The starting design is a 73-residue minibinder whose two helices, joined by a loop, lie against a largely helical surface of the gammaproteobacterial site-specific recombinase IntI4. All structures and binding effects described here are computed, not measured.

Target sequence: MNKSPFLQHIIETMREKRYAKRTIEAYIYWIKFYINFHNKQHPAQLNDSDVETFLNFLVIKGKVAAQTQAGALNALSFLYKVIIEKPITLKLNFVRSQRQQKLPNAYLDIHCNKTIKLILNQCIMEKA

Starting design: SDAEEDLVDDMGLGYREMRMRQTREDAADTEREYGLGGPLGELFRARVAALLRAMQADYDEALADAERRRAAR

In silico complex, binder last:
Amino acid sequence: MNKSPFLQHIIETMREKRYAKRTIEAYIYWIKFYINFHNKQHPAQLNDSDVETFLNFLVIKGKVAAQTQAGALNALSFLYKVIIEKPITLKLNFVRSQRQQKLPNAYLDIHCNKTIKLILNQCIMEKA
Amino acid sequence: SDAEEDLVDDMGLGYREMRMRQTREDAADTEREYGLGGPLGELFRARVAALLRAMQADYDEALADAERRRAAR
């Protein structure tokens, strides 16, 4: 449960802008992670360098896949553009992950809302 | 650092929990949307249960890894 007034404001803003439920959940996850990484400093007090530090941390220490790092960047870009209203610059300098997400089957694609529908389609084909 | 490792571990576990909840919700929504019953519904529920078991096993492994890192300090 999100008890932060700031995070609740982000949720409400995204709902007003008609973002999908799963997109809101993903963005809140990354924004919370980012805030915790910076010792709970308010993002309005941080800048491009702090975003770069976090993205580097995700690859170097977090060993995240490229798709995962891109998700974090998308969430932080939204945060600074829409919520803080100080867009991050286009020239961020950070290590880009070269890791491929290991997805043993399509049903484990945690960023694709199609996983359950793919399972259903497979079941339909099997019973046909 | 130890604090950075704990943050990665804690957030990674939280992410896995979030995805399992989302999977259960999406499956329930899909059953309602398509009125899944009979042999098709049984197969669908079995496949979703298998997916959730695999996701739980991955979570348990990640938790065990996190506990080992903390114990090694």

The binder's first helix runs from the target's Phe57, Phe33 and Tyr29 past its charged Arg22 and Glu25. The loop and second helix cover a mostly nonpolar target stretch from Ile116 to Ile124. Every mutation below is made in the binder, on the template, meaning the best design so far.

Q: Binder Met18 touches target Glu25 and Tyr29, while binder Tyr34, Phe44 and Leu51 together cover target Tyr107, Leu108, Ile116, Ile119 and Leu120. What follows from Met18 to Trp, Tyr34 to Glu, Phe44 to Ala and Leu51 to Ala?

A: A large predicted loss, with no reliable placement of the binder. Stripping away so much nonpolar surface is a plausible cause, though no single mutation can be blamed.

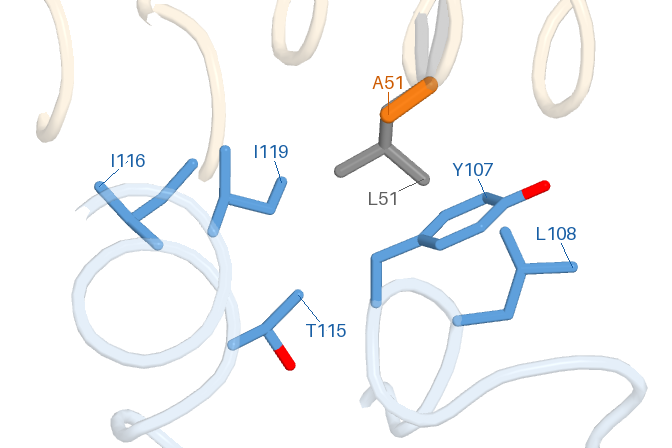
Leu51 to Ala, overlaid on the template's pose near target Tyr107, Leu108 and Ile119, with the old side chain gray, the new one orange and target residues blue. Only one of the repeated predictions is pictured each time, with dashes for its possible hydrogen bonds; the text goes by what most predictions agree on, which may be fewer bonds.

Q: Binder Leu7 rests on target Phe33, Asn36 and Phe37, Arg19 grazes target Ile110, and Gln22 and Asp26 both meet target Arg22. How do Leu7 to Arg, Arg19 to Met, Gln22 to His and Asp26 to Glu fare?

A: Predicted affinity rises, and this becomes the template. Met19 settles on target Ile110, His22 hydrogen-bonds to target Glu25, and Glu26 keeps the salt bridge to target Arg22 while reaching Cys112 and Asn113. These contacts may outweigh those lost at binder position 7.

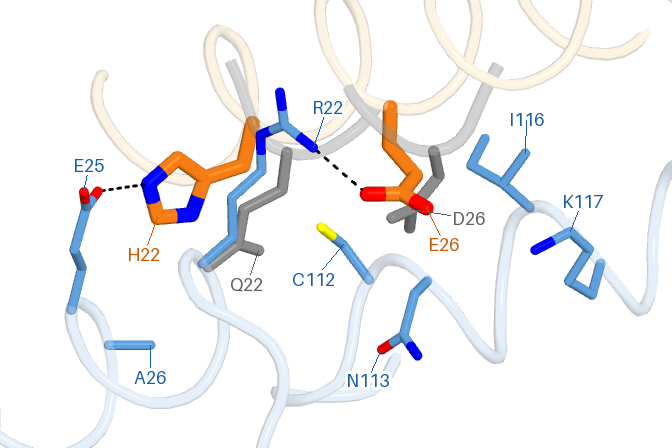
Asp26 to Glu and Gln22 to His beside target Arg22, Glu25, Cys112 and Asn113.

Q: Binder Arg16 lies near target Arg99, His22 bonds to target Glu25, Tyr34 touches target Lys117 and Leu120, and Asp65 skims target Lys63. What about Arg16 to Tyr, His22 to Glu, Tyr34 to Phe and Asp65 to Asn?

A: The design ranks far worse, and its position on the target is uncertain. One suspect is Glu22, whose negative charge would face target Glu25.

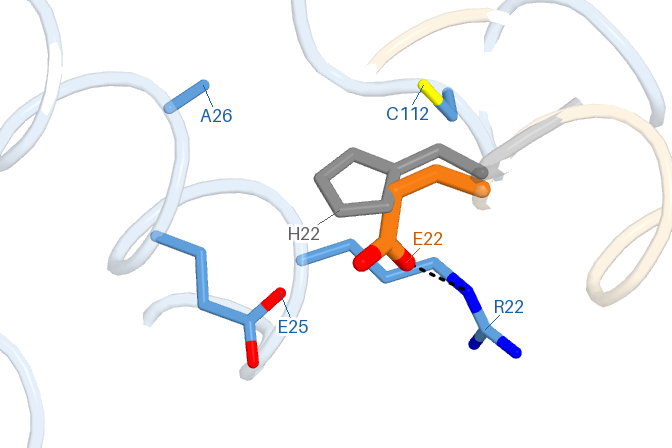
His22 to Glu near target Arg22 and Glu25.

Q: Binder Met19 leans on target Ile110. What does Met19 to Lys do?

A: It is expected to hurt. Lysine hydrogen-bonds to the backbone of target Asp109 but leaves Ile110, suggesting that nonpolar contact is worth more here.

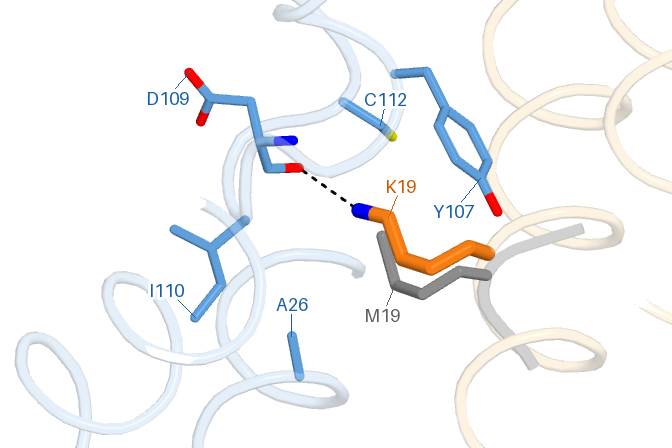
Met19 to Lys near target Asp109 and Ile110.

Q: Binder Gly12 hardly reaches target Phe33. What comes of Gly12 to Leu?

A: A predicted gain, carried into the template. Leucine nestles against target Trp30, Phe33, Gly62 and Val64, probably filling space that glycine leaves empty. It also generally suits a helix better.

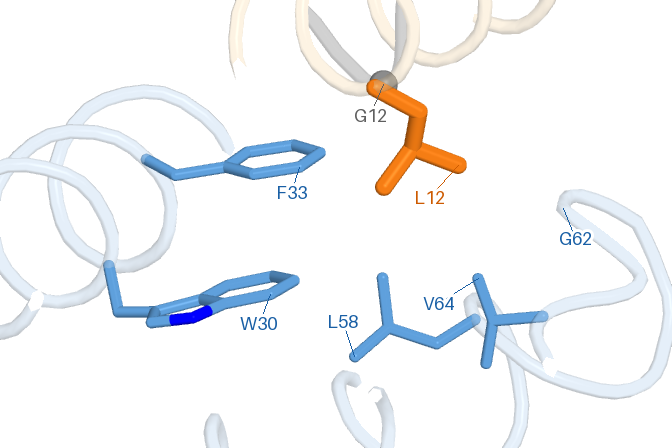
Gly12 to Leu among target Trp30, Phe33, Gly62 and Val64.

Q: Binder Arg21 brushes target Glu25, Leu40 covers target Cys123 and Ile124, and Arg69 sits near target Lys63. How do Arg21 to Leu, Leu40 to Arg and Arg69 to Tyr rank?

A: Far worse than the template. Leu21 and Tyr69 find no lasting partner, and Arg40 trades target Cys123 for Lys127. Placing a charge on a nonpolar patch, beside a like charge, may contribute.

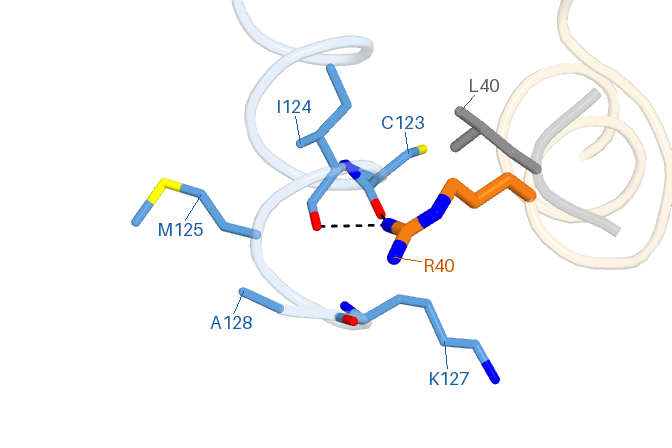
Leu40 to Arg near target Cys123, Ile124 and Lys127.

Q: Binder Tyr15 hydrogen-bonds to target Trp30 and Asp109, Asp29 pairs with target Arg22, and Leu43 touches target Cys123, Glu126 and Lys127. What is the effect of Tyr15 to Phe, Asp29 to Lys and Leu43 to Glu?

A: Predicted affinity falls sharply. Phe15 lacks the hydroxyl for those bonds, Lys29 faces target Arg22, and Glu43 faces target Glu126. Both the lost bonds and the repulsions could matter.

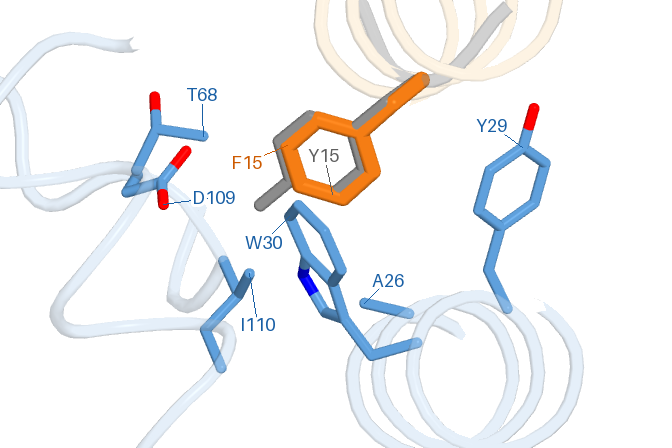
Tyr15 to Phe near target Tyr29, Trp30 and Asp109.

Q: Binder Glu26 forms a salt bridge with target Arg22 and touches Cys112, Asn113 and Ile116. What happens with Glu26 to Asp?

A: The mutation is predicted to be damaging. Aspartate keeps all these partners, but binder Tyr15, Met19 and His22 each lose a contact. The shorter side chain may shift how the helix sits.

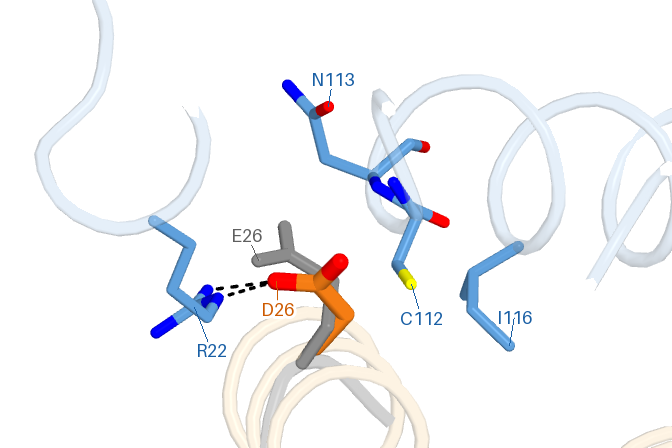
Glu26 to Asp between target Arg22 and Asn113.

Q: Binder Glu26 pairs with target Arg22, Tyr34 rests on target Leu120, and Leu51 on target Pro104 and Tyr107. How about Glu26 to Asn, Tyr34 to Trp and Leu51 to Met?

A: This ranks worse. Trp34 stays on target Leu120, Met51 moves to target Thr115, and Asn26 offers target Arg22 a neutral hydrogen bond. Losing the charge pair may be part of the cost.

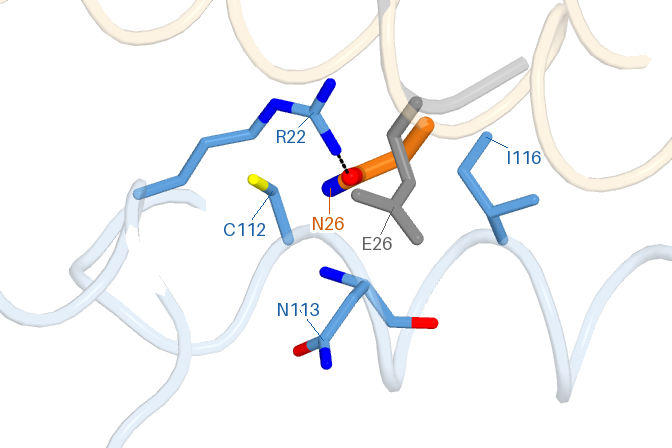
Glu26 to Asn near target Arg22, Cys112, Asn113 and Ile116.

Q: Binder Ala64 has no regular partner on the target. Does Ala64 to Glu matter?

A: It is predicted to be tolerated, with little change, and is not kept. Glutamate also stays clear of the target, which likely explains the indifference.

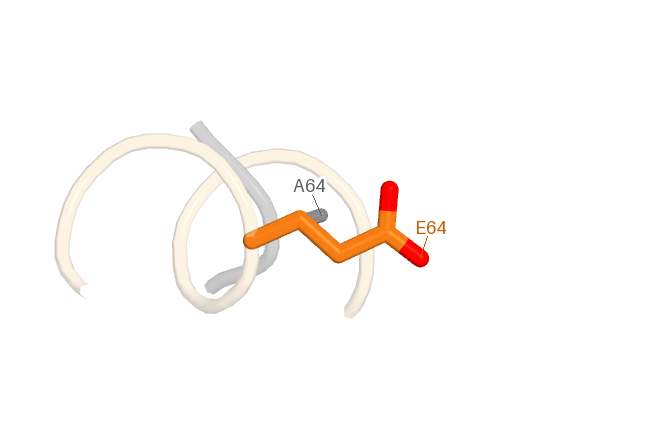
Ala64 to Glu, with no target residue close enough to draw.

Q: Binder His22 bonds to target Glu25, Phe44 covers target Ile116, Ile119 and Leu120, and Arg69 neighbors target Lys63. What do His22 to Met, Phe44 to Ile and Arg69 to Gln bring?

A: A large predicted loss. Met22 touches only target Arg22, Ile44 slips from target Ile116 and Ile119 toward Cys123, and Gln69 makes no stable contact. The missing hydrogen bond and smaller nonpolar side chain are both candidates.

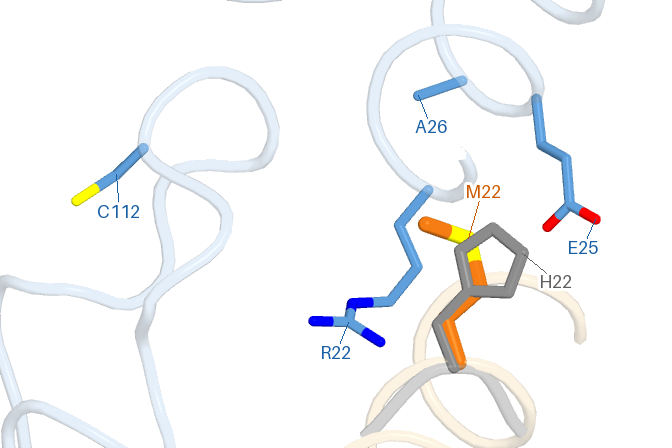
His22 to Met near target Arg22, Glu25 and Cys112.

Q: Binder Ala54 skims target Lys102, Leu103 and Pro104. What does Ala54 to Glu change?

A: Predicted affinity holds about level, and the template stays. Glutamate touches target Lys102, perhaps offsetting contacts that binder Leu51 and Met55 lose.

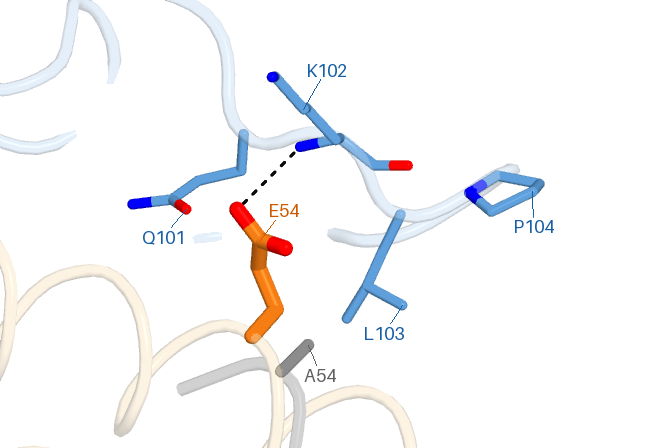
Ala54 to Glu beside target Lys102, Leu103 and Pro104.

Q: Binder Tyr15 bonds to target Trp30 and Asp109, Met19 touches target Asp109 and Ile110, Leu43 lies on target Cys123, and Glu61 pairs with target Arg99 and Lys102. Where do Tyr15 to Leu, Met19 to Ala, Leu43 to Arg and Glu61 to Arg lead?

A: Together they are expected to hurt. Arg43 bonds to the backbone of target Cys123, but Leu15 and Ala19 leave target Asp109 and Arg61 forfeits its salt bridges. The losses apparently dominate.

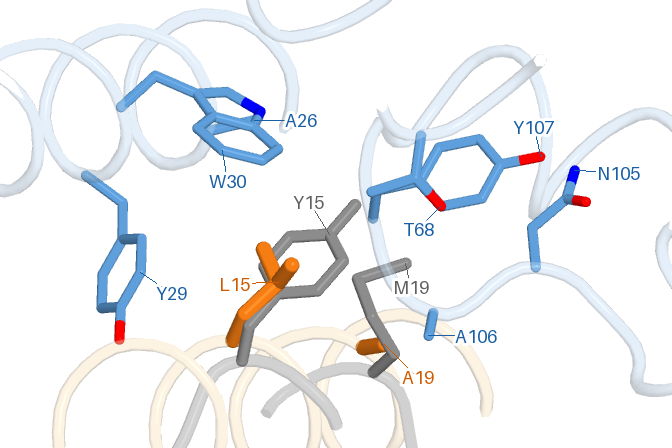
Tyr15 to Leu and Met19 to Ala near target Tyr29, Trp30 and Ala106.

Q: Binder Leu12 sits against target Trp30 and Phe33, Glu26 pairs with target Arg22, and Leu43 touches target Cys123. How do Leu12 to Thr, Glu26 to Ile and Leu43 to Ala perform?

A: They rank far worse, and no dependable binding arrangement emerges. Shrinking the leucines and removing an acid may weaken several separate footholds at once.

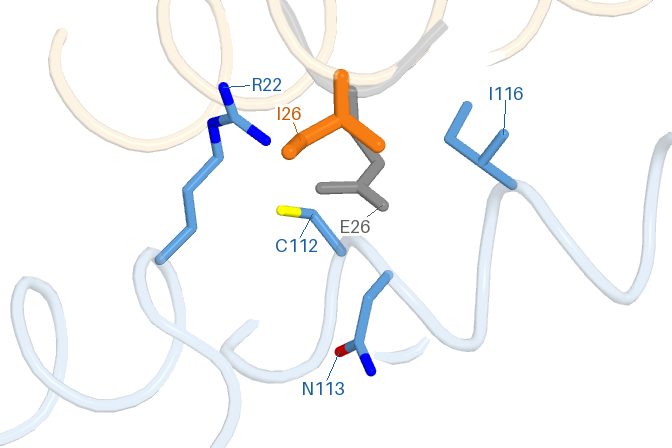
Glu26 to Ile, overlaid on the template's pose near target Arg22 and Ile116.

Q: Binder Val8 touches target Phe33 and Phe57, Ala28 has no steady partner, and Asp29 pairs with target Arg22. What results from Val8 to Asp, Ala28 to Glu and Asp29 to Glu?

A: The combination is predicted to be advantageous and becomes the template. The longer Glu29 reaches both target Lys21 and Arg22, a plausible source of the gain, and binder Arg7 now engages target Asn36 and Asn39. Glu28 stays free, while Asp8 keeps valine's aromatic neighbors with no obvious chemical benefit.

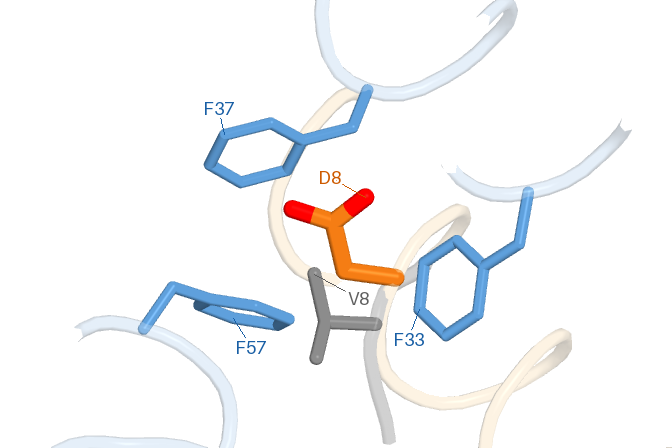
Val8 to Asp near target Phe33, Phe37 and Phe57.

Q: Binder Met11 lies on target Tyr29 and Phe33, Gly14 grazes target Tyr29, and Ala54 grazes target Lys102. What about Met11 to Gln, Gly14 to Tyr and Ala54 to Glu?

A: Predicted affinity falls steeply. Tyr14 takes over from residue 11 in packing against target Tyr29, Glu54 meets target Lys102, and binder Arg7 loses its hydrogen bonds. Since Glu54 alone was neutral on an earlier template, the other mutations are likelier causes.

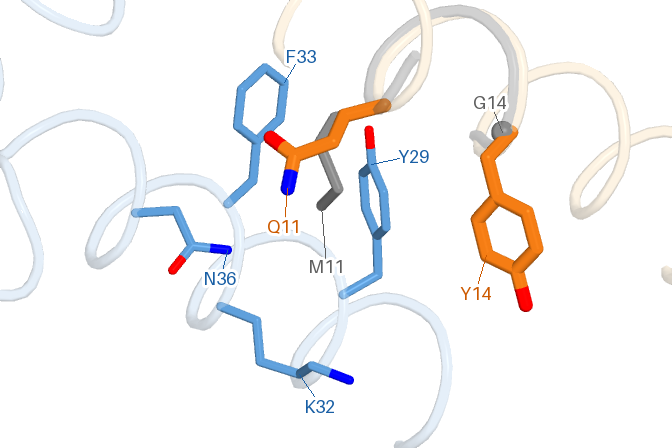
Met11 to Gln and Gly14 to Tyr near target Tyr29 and Phe33.

Q: Binder Glu29 pairs with target Lys21 and Arg22, while binder Leu40, Leu43 and Phe44 line the target helix from Ile116 to Lys127. How do Glu29 to Ser, Leu40 to Met, Leu43 to Gln and Phe44 to Tyr compare?

A: The result is a predicted loss. Met40 and Tyr44 keep their partners and Gln43 bonds to target Glu126, so Ser29, which loses its salt bridges, is the leading suspect.

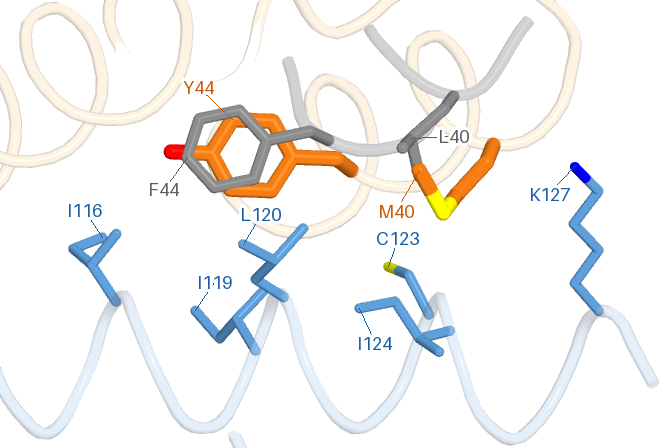
Phe44 to Tyr and Leu40 to Met along target Ile116, Ile119, Leu120, Cys123 and Ile124.

Q: With binder Glu29 bridging target Lys21 and Arg22, what does Glu29 to Tyr do alone?

A: It is expected to hurt. Tyrosine finds no lasting contact, suggesting that this basic patch wants negative charge more than bulk.

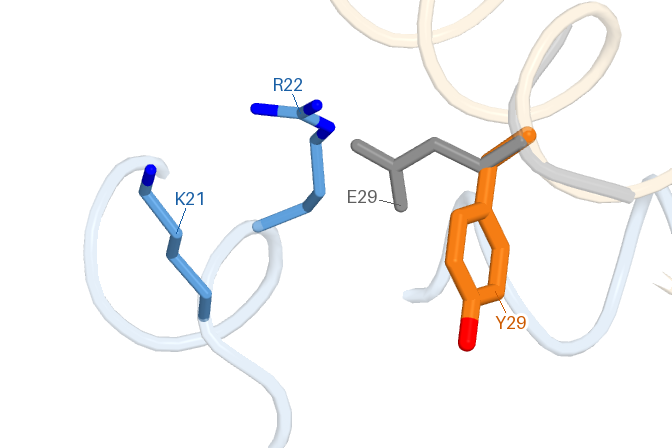
Glu29 to Tyr near target Lys21 and Arg22.

Q: Binder Asp8 touches target Phe33 and Phe57, Glu26 reaches target Arg22 and Cys112, and Glu29 target Lys21 and Arg22. What follows from Asp8 to His, Glu26 to Asp and Glu29 to Asp?

A: The design ranks worse. His8 adds target Phe37, and both aspartates still pair with target Arg22, but Asp26 misses target Cys112 and Asp29 misses target Lys21. Reach seems to matter alongside charge.

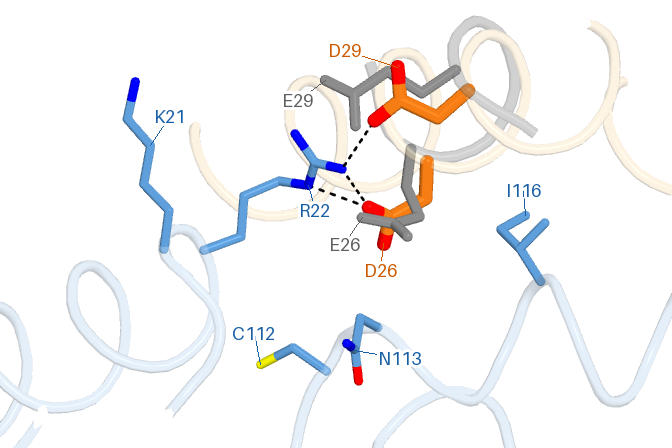
Glu26 to Asp and Glu29 to Asp near target Lys21, Arg22 and Cys112.

The best design overall ranks far better than the start and has a confidently predicted interface. It carries Leu7 to Arg, Val8 to Asp, Gly12 to Leu, Arg19 to Met, Gln22 to His, Asp26 to Glu, Ala28 to Glu and Asp29 to Glu.

Final design: SDAEEDRDDDMLLGYREMMMRHTREEAEETEREYGLGGPLGELFRARVAALLRAMQADYDEALADAERRRAAR

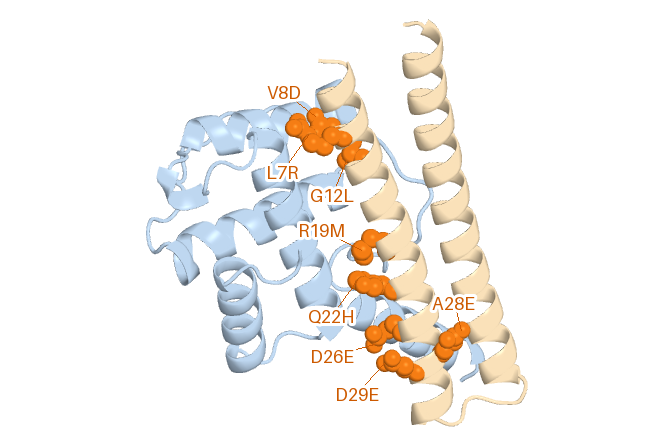
The final complex, with the target pale blue, the binder pale orange and side chains that differ from the start as orange spheres.

For this target, the predictions favor long acidic side chains at binder positions 26 and 29, facing target Arg22 and Lys21. They also favor leucine over glycine at binder position 12, against target Phe33, and methionine over lysine at 19. Single mutations support each of these choices.

Evidence from combined mutations is less certain. It favors keeping binder Met11 on target Tyr29 and Phe33, Tyr15 bonded to target Trp30 and Asp109, and His22 bonded to target Glu25. Binder Tyr34, Leu40, Leu43 and Phe44 supply bulky, largely nonpolar cover from target Ile116 to Ile124, while glutamate at binder position 54 or 64 makes little difference. The predictions argue against shortening or neutralizing the key acids, shrinking the nonpolar anchors, and placing like charges opposite target Arg22, Glu25 or Glu126.